Scientist: How can an antibody satisfy a site that mixes aromatic surfaces, backbone groups and charges of both signs? The target is a DUF433 domain-containing protein from Cyanobacteriota.

Target: MTIAELRTQLLALTPAEKAEAIQTLIQTLDNGSLGITKTPGVCGGDACIANTRIPLWSVINYRRLGAGDRMILEAFPYLTAADLVNVWAYAEAHPEEIERAIQENEEIMQGDEED

Starting Fv: VH: EVQLVQSGAEVKKPGASVKVSCKASGYFFKFHPMYWVRQAPGQGLEWIGEIFPRSGETNFNEKFKSRATLTVDTSTSTAYLELSSLRSEDTAVYYCARGWGAGYWGQGTLVTVSS VL: DIQMTQSPSSLSASVGDRVTITCKASQNVYRSLAWFQQKPGKAPKGLIYSYSNLYSGVPSRFSGSGSGTDFTLTISSLQPEDFATYYCQQDLSVPVTFGQGTKVEIK

This is the structural model for those sequences.
């Protein structure tokens, strides 16, 4: 089920049903972690886009090299614009975590670019 | 344009090893896993494993884990599959493919194992 | 491991026919479902990613649908160049797995 299909169903709920759904979703959310998961054994436990095994650092590295959203979405066919919004929100909410992950993966990249 | 160009066909005797190369171009080689897939004559597709070029981390189909080695040379954007202790059932076309739904495959490398 | 089961394993159809191939996953694969076309002697070629999106250059007669565990590839009007074997693939979890393939023969 896509988020667009789910949106249609959510909008059809009664006001009481909407309130219950919102409360349930709020209880499961971590601030800035919407659509992002960390699972032992997947991406070494790094933050990934939910229900994929695509790590955030790979997407963010594209951004840091100057790629726009269109180029990123072409490089990662499984991702949507909504996924990118979630990635940026997570990075803003967890800057130290993301910076560590990028530093661990960037030493080779920075060397290549300097060549 | 993304291109994956593989090394040429190989003929091997049982017990030998084979090393197949896959040279990538047209994308950031370090940010995407490379899959290796094989296809025996008249058979379906079988995933051997994957390598993440930046870290060197690998995941394998358990069937191949003891005999397959995946490596990369990031300076030439080339991935390698080495399969040891070859048997006649290893006769197949071996493909590299860029992972995460990208839809880009190498042209294939026929490996024939016969006495 | 996620098992991928295609049906049918082969079919024969005439030019202009509507062809439907199904793929069942043993558990939810979400968006990590792709379809590939392979002609004899050639590498597989991407048709569908995220179960319903066409790769660039793929004719509009191909479409994908489904969700969760049940997925369908449809060719709305079969053409002579569509003689091929079709595979579904999940890459949500390792090991990456393929359906066993569906061979489409043109009468």
């Amino acid at each position: 089920m896509t988020i667009a299909e789910l949106r249609t169903q959510l909008l059809a709920l009664t006001p009481a049903e909407k309130a219950e759904a919102i409360q349930t979703l709020i209880q499961t959310l971590d601030n800035g972690s919407l659509g992002i998961t960390k699972t032992p054994g997947v991406c070494g436990g790094d933050a990934c886009i939910a229900n994929t095994r695509i790590p955030l650092w790979s997407v963010i590295n594209y951004r840091r090299l100057g790629a726009g959203d269109r180029m990123i979405l072409e490089a990662f066919p499984y991702l949507t614009a909504a996924d990118l919004v979630n990635v940026w929100a997570y990075a803003e909410a967890h800057p130290e975590e993301i910076e560590r992950a990028i530093q661990e993966n960037e030493e080779i990249m920075q060397g290549d670019e300097e060549d | 344009e993304v291109q994956l160009v593989q090394s040429g066909a190989e003929v091997k005797k049982p017990g030998a090893s084979v090393k197949v190369s896959c040279k990538a171009s047209g994308y950031f080689f370090k940010f995407h896993p490379m899959y290796w897939v094989r296809q025996a004559p008249g058979q379906g597709l079988e995933w051997i494993g994957e390598i993440f070029p930046r870290s060197g981390e690998t995941n394998f189909n358990e069937k191949f884990k003891s005999r397959a080695t995946l490596t990369v040379d990031t300076s030439t954007s080339t991935a390698y599959l080495e399969l040891s202790s070859l048997r006649s059932e290893d006769t197949a076309v071996y493909y590299c493919a860029r992972g995460w739904g990208a839809g880009y495959w190498g042209q294939g490398t026929l490996v024939t194992v016969s006495s | 491991d996620i098992q991928m089961t295609q049906s049918p394993s082969s079919l024969s159809a005439s030019v202009g026919d509507r062809v439907t191939i199904t793929c069942k996953a043993s558990q939810n694969v979400y968006r990590s479902l792709a379809w590939f076309q392979q002609k004899p002697g050639k590498a597989p070629k991407g048709l569908i990613y995220s179960y319903s999106n066409l790769y660039s250059g793929v004719p509009s007669r191909f479409s994908g649908s489904g969700s969760g565990t049940d997925f369908t590839l449809t060719i709305s009007s079969l053409q002579p160049e569509d003689f091929a074997t079709y595979y579904c693939q999940q890459d949500l979890s390792v090991p990456v797995t393929f359906g066993q393939g569906t061979k489409v023969e043109i009468k």

Colleague: The structures and binding effects here are computed, not measured. Numbering is sequential along each chain. H: and L: mark the heavy and light chains, and unprefixed residues are the target's.

Scientist: Take Y to L at position L:30 and R to V at position L:31. The tyrosine touches N51; the arginine contacts T52, hydrogen-bonds to Y78's backbone and pairs with D83.

Colleague: This mutant is predicted to be severely damaging. No reliable pose emerges, so blaming the lost charge pair is conjecture.

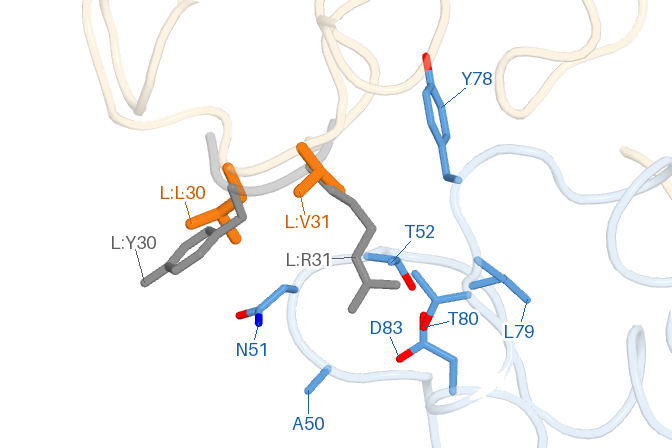
Edits at L:30 and L:31 near N51, Y78 and D83, with old side chains gray, new ones orange and target residues blue. In every panel, a dashed line is a polar contact in that particular model; the text follows the consensus of the predictions, so the two can differ.

Scientist: What about S to N at both positions H:55 and L:32? The former has no stable contact; the latter touches Y78.

Colleague: The pair is predicted to be advantageous and becomes the parent, the basis for subsequent edits. H:N55 hydrogen-bonds to N105 and touches I108, while L:N32 keeps Y78 and bonds to N51's backbone. The amides probably reach partners that serine cannot.

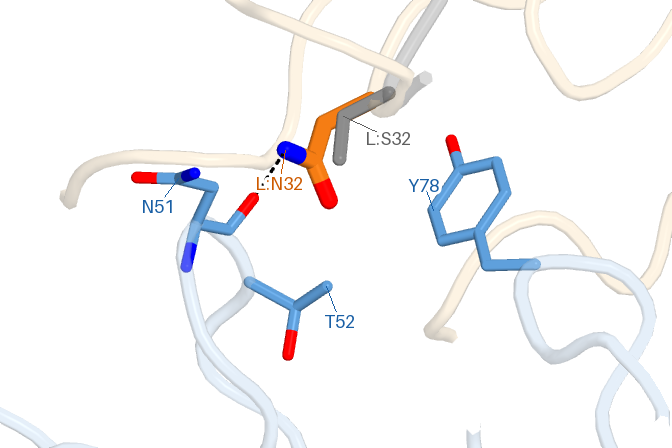
S to N at position L:32, near N51 and Y78.

Scientist: And H to Y at position H:32 with R to L at position H:54? The histidine bonds to Y62 and touches A75 and F76; the arginine contacts W57 and N105 and pairs with E106.

Colleague: They are predicted to be very damaging. Tyrosine bonds to A75's backbone instead of Y62, and leucine gains M109 but loses the salt bridge. Either could be responsible.

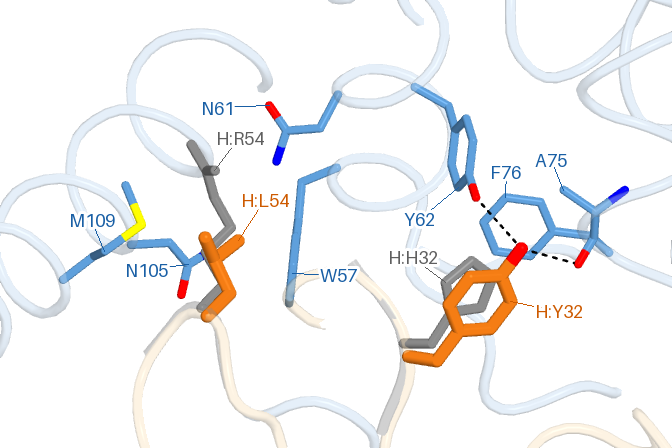
Edits at H:32 and H:54, near Y62 and W57.

Scientist: Suppose R to I at position H:54 accompanies Y to K at position L:49, which touches P77?

Colleague: That is predicted to be tolerated, without gain, so the parent stays. Isoleucine retains W57 and N105, lysine retains P77, and H:Y104 gains a bond to E74. The E106 salt bridge seems dispensable.

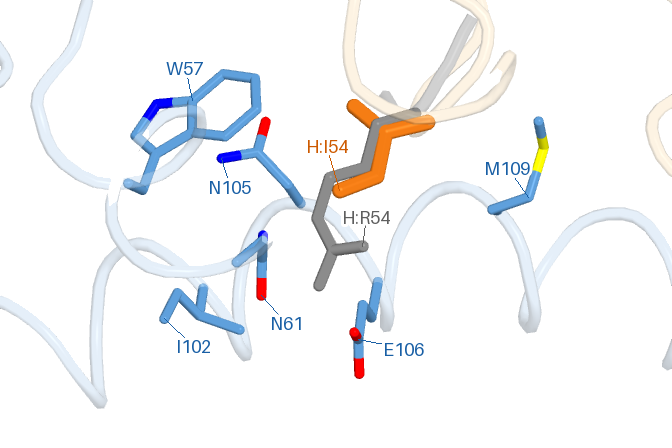
R to I at position H:54, near W57 and E106.

Scientist: Consider Y to F at position H:35, which hydrogen-bonds to R53, and A to R at position H:102, which grazes P77.

Colleague: The prediction is strongly damaging. Phenylalanine lacks the hydroxyl for R53, and although arginine reaches E74's backbone, L:N32 and L:D91 lose Y78. Its bulk may displace them.

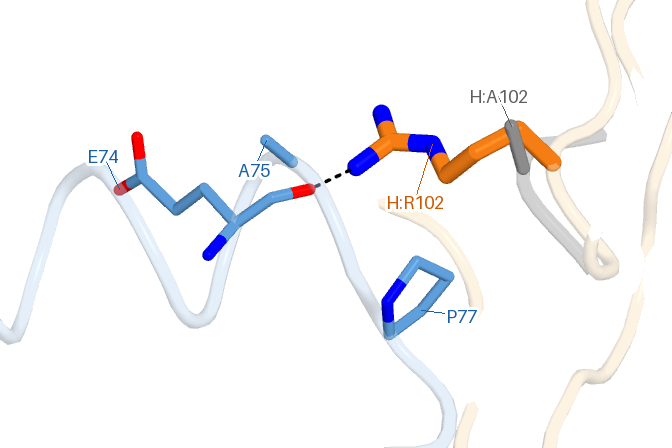
A to R at position H:102, near E74 and P77.

Scientist: How about G to E at position H:101, which brushes P77 and Y78, with R to D at position L:31, the partner of D83?

Colleague: Together they are predicted to be highly damaging. Neither acid holds a contact, and L:D91 loses its Y78 hydrogen bond. D83 plausibly repels the new aspartate.

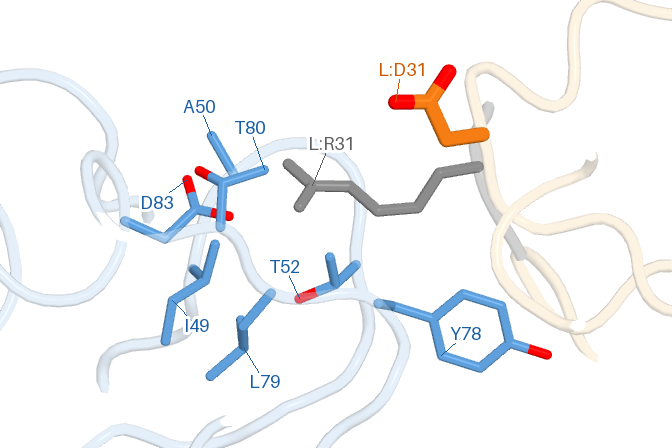
R to D at position L:31, near Y78 and D83.

Scientist: Take F to M at position H:52, which grazes R53, and R to K at position H:54, against W57, N105 and E106.

Colleague: This mutant is predicted to be advantageous and is carried forward. Methionine settles against W57, while lysine keeps arginine's neighbors without the salt bridge. Flexible methionine may fit the indole better, though neither edit is isolated.

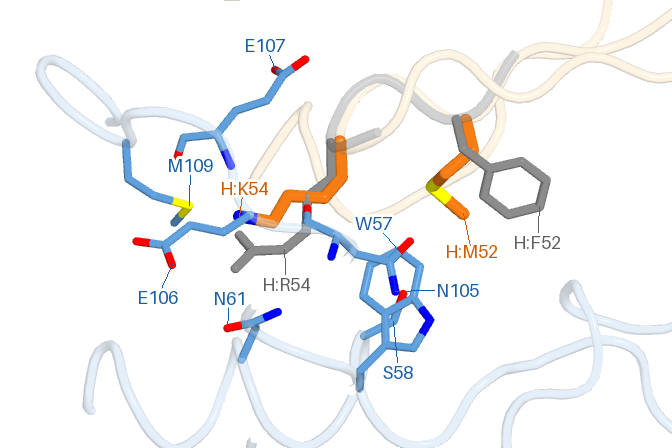
Edits at H:52 and H:54, near W57 and E106.

Scientist: What if H to Y at position H:32, beside Y62, comes with N to T at position H:55, which bonds to N105?

Colleague: That is predicted to be severely damaging. Tyrosine bonds to Y62 and A75's backbone but stops packing against Y62, and threonine loses N105. Both mutants containing H:Y32 fare badly, suggesting that its larger ring fits poorly.

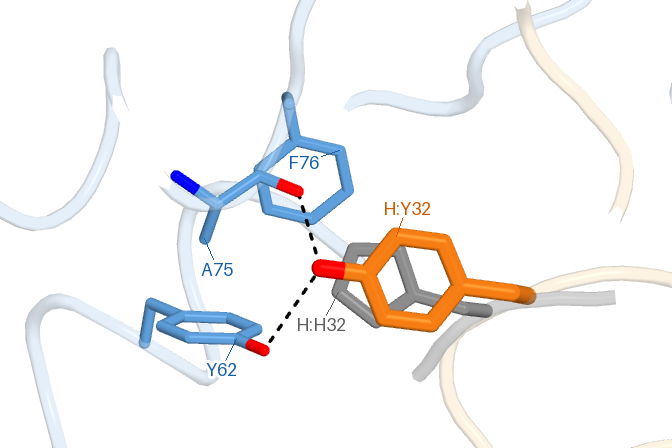
H to Y at position H:32, near Y62 and A75.

Scientist: And R to H at position L:31, opposite D83, with D to L at position L:91, which bonds to Y78 and, through its backbone, R53?

Colleague: Very damaging, the prediction says. Both still touch Y78, but the D83 salt bridge and L:91's hydrogen bonds disappear. Packing apparently cannot replace these polar links.

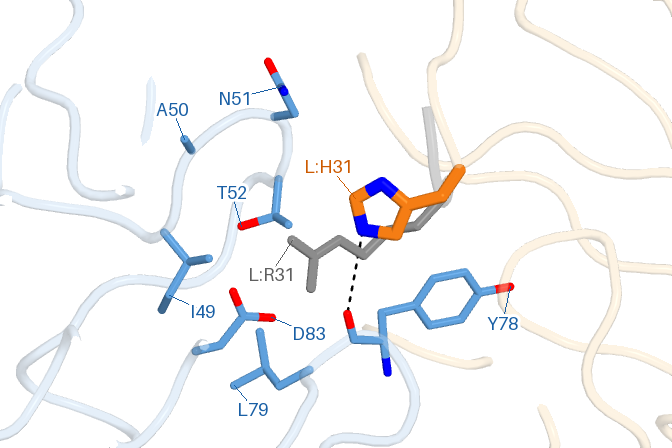
R to H at position L:31, near Y78 and D83.

Scientist: Consider G to F at position H:26, which lacks stable contacts, and N to D at position L:32, which bonds to N51's backbone.

Colleague: The combination is predicted to be strongly damaging. Phenylalanine finds no partner, aspartate loses the bond, and L:R31's packing loosens. Unlike asparagine, aspartate cannot donate to a backbone carbonyl, which may explain it.

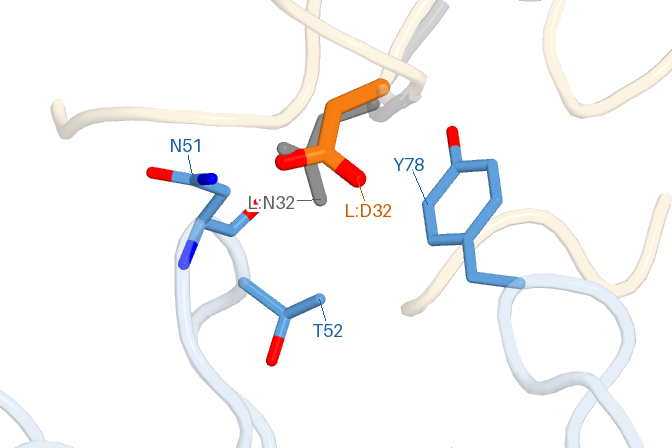
N to D at position L:32, near N51 and Y78.

Scientist: Take Y to V at position H:27, G to Y at position H:101 and N to R at position L:32. The first grazes Y62 and D115, the second brushes P77 and Y78, and the third holds N51 and Y78.

Colleague: These are predicted to be highly damaging. Crowding near Y78 is conceivable, but there is no trustworthy pose to interpret.

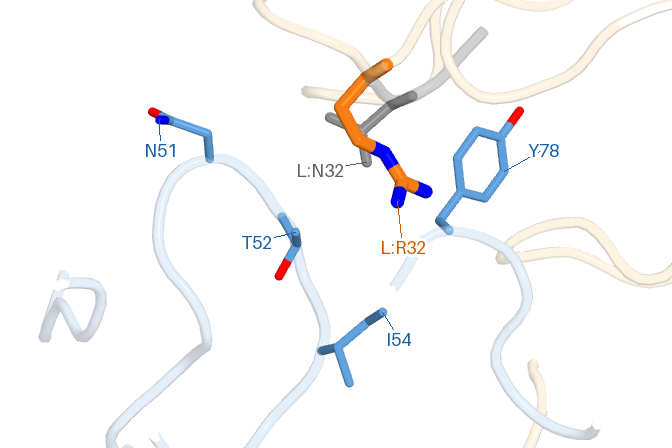
N to R at position L:32, near N51 and Y78.

Scientist: What about K to N at position H:54, A to S at position H:102 and L to F at position L:33? Lysine contacts W57, N105 and E106; alanine skims P77, and leucine Y78.

Colleague: The set is predicted to be advantageous and becomes the parent. Asparagine keeps only W57, and serine still skims P77. The backbones of L:F33 and L:L92 now bond to Y78 and R53, respectively. The light-chain loops may sit better, but no single edit can take credit.

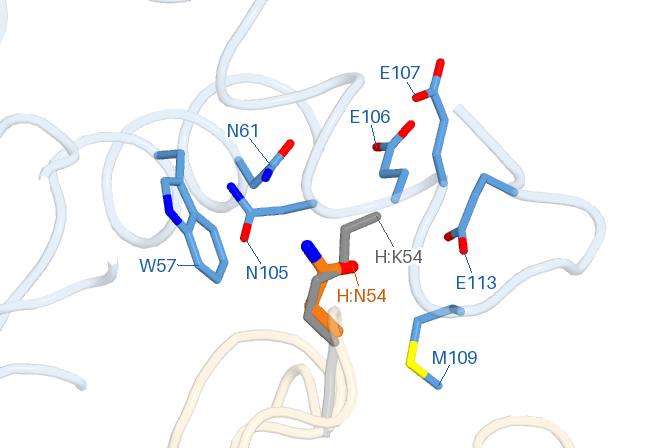
K to N at position H:54, near W57 and N105.

Scientist: Consider E to D at position H:50, F to V at position L:33 and S to N at position L:50. Glutamate pairs with R53, phenylalanine's backbone bonds to Y78, and serine grazes Y78.

Colleague: The predicted effect is severely damaging. The salt bridge survives and asparagine meets Y78, but L:33's bond goes, as does H:H32's packing against Y62. The shorter acid or smaller valine may shift the fit.

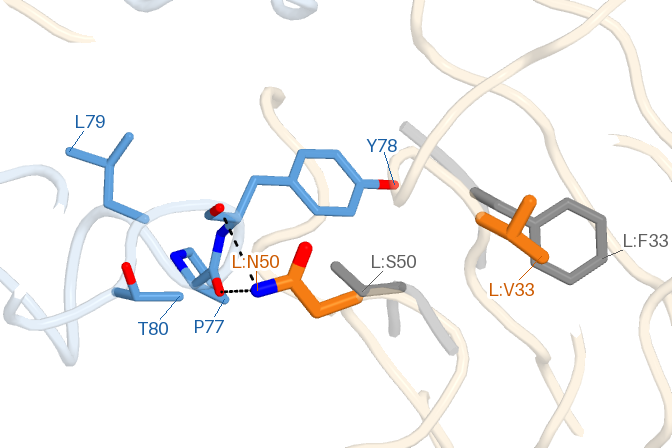
Edits at L:33 and L:50, near P77 and Y78.

Scientist: And K to Y at position H:30, W to S at position H:100 and S to Y at position L:50? Lysine grazes E113, and serine Y78; tryptophan lies against R53, I54, P55, S58 and F76.

Colleague: They are predicted to be very damaging. H:Y30 reaches M109 and L:Y50 meets Y78 and T80, but H:S100 makes only glancing contact. Peripheral gains probably cannot replace the central indole.

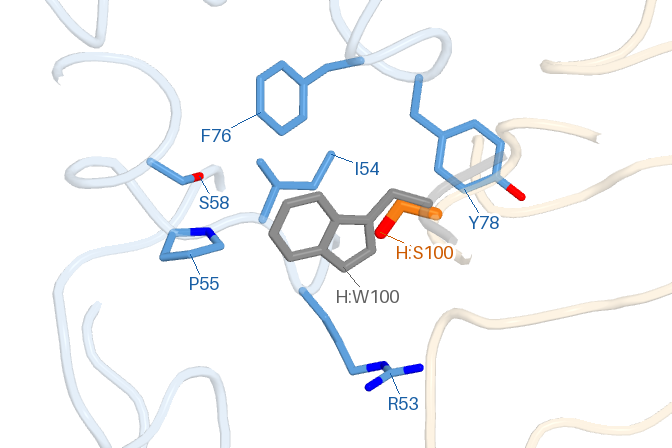
W to S at position H:100, near I54, P55 and F76.

Scientist: How about H to V at position H:32, the partner of Y62, with R to Y at position H:98, which bonds to A75's backbone?

Colleague: This mutant is predicted to be damaging. Valine keeps A75 and F76 but loses Y62, tyrosine has no stable contact, and H:F28 leaves Y62 and L65. Removing these hydrogen bonds may let the loop slide.

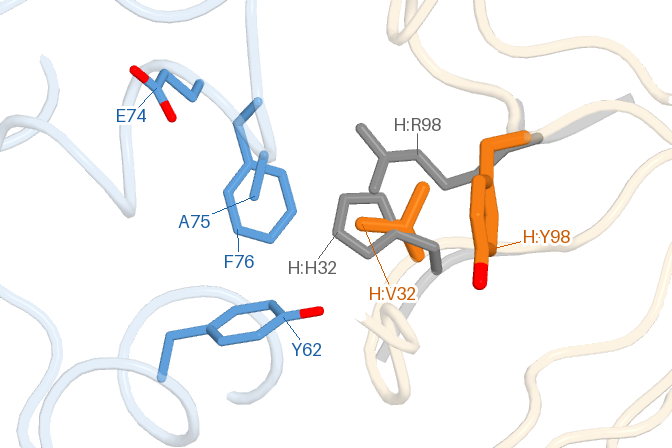
Edits at H:32 and H:98, near Y62 and A75.

Scientist: Take N to F at position H:54, against W57, and N to S at position H:55, which bonds to N105 and touches I108.

Colleague: These are predicted to be tolerated, leaving the parent unchanged. Phenylalanine adds I102, N105 and E106, while serine loses the hydrogen bond and I108. Gain and loss may cancel.

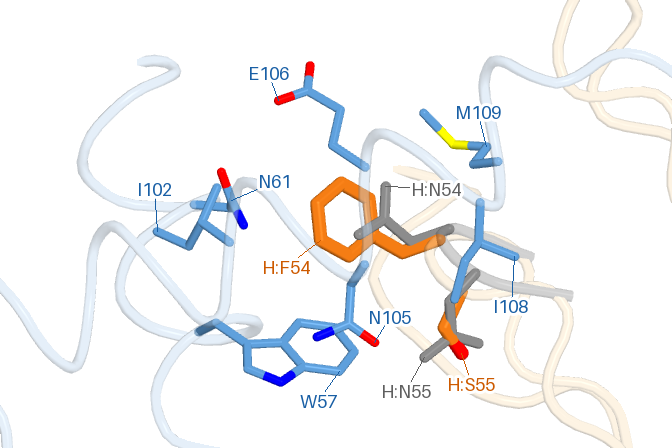
Edits at H:54 and H:55, near W57, N105 and I108.

Scientist: What about F to S at position H:31, against S58, N61, Y62 and L65, with N to Y at position L:32, which holds N51 and Y78?

Colleague: The pair is predicted to be strongly damaging. Serine keeps the backbone bond to S58 but packs only against Y62; tyrosine touches T52 and Y78 without bonding to N51. Both losses could contribute.

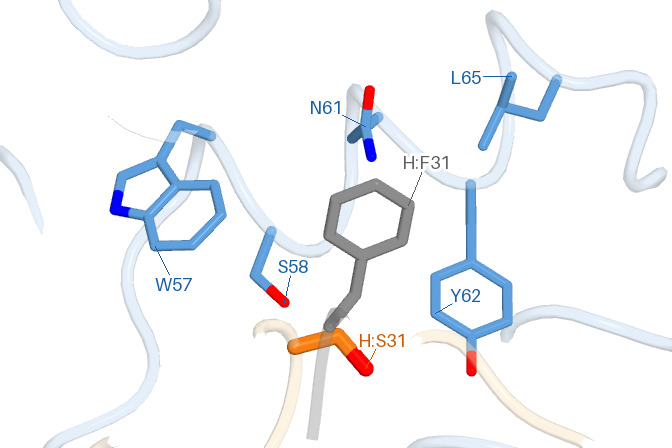
F to S at position H:31, near S58, Y62 and L65.

Scientist: Which design is best overall?

Colleague: The current parent, whose edits together are predicted to be highly advantageous over the start. It carries H:M52, H:N54, H:N55, H:S102, L:N32 and L:F33.

Final Fv: VH: EVQLVQSGAEVKKPGASVKVSCKASGYFFKFHPMYWVRQAPGQGLEWIGEIMPNNGETNFNEKFKSRATLTVDTSTSTAYLELSSLRSEDTAVYYCARGWGSGYWGQGTLVTVSS VL: DIQMTQSPSSLSASVGDRVTITCKASQNVYRNFAWFQQKPGKAPKGLIYSYSNLYSGVPSRFSGSGSGTDFTLTISSLQPEDFATYYCQQDLSVPVTFGQGTKVEIK

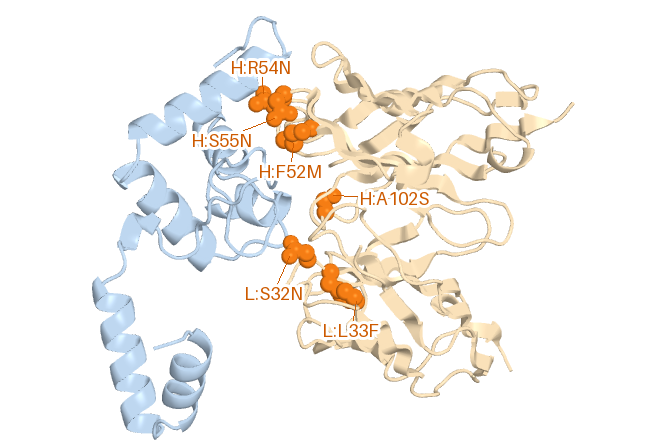
The final complex, with the target pale blue, the binder pale orange and changed side chains as orange spheres.

Scientist: So what does this target want?

Colleague: The predictions favor aromatic packing framed by polar links. H:W100 covers the patch around P55 and F76, while H:F28 and H:F31 cover Y62 and L65. Around them, the favored pairings are H:H32 with Y62, H:R98 with A75's backbone, H:Y35 and H:E50 with R53, L:R31 with D83, L:D91 with Y78, and a compact donor, L:N32, with N51's backbone. H:M52 against W57, H:N55 beside N105 and L:F33 near Y78 accompany predicted gains, and H:54 accepts varied side chains that touch W57.

Because the edits come in groups, individual preferences remain inferences. Still, the predictions argue against shrinking H:F31 or H:W100, placing tyrosine at H:32, replacing L:R31, or putting charge or bulk at L:32.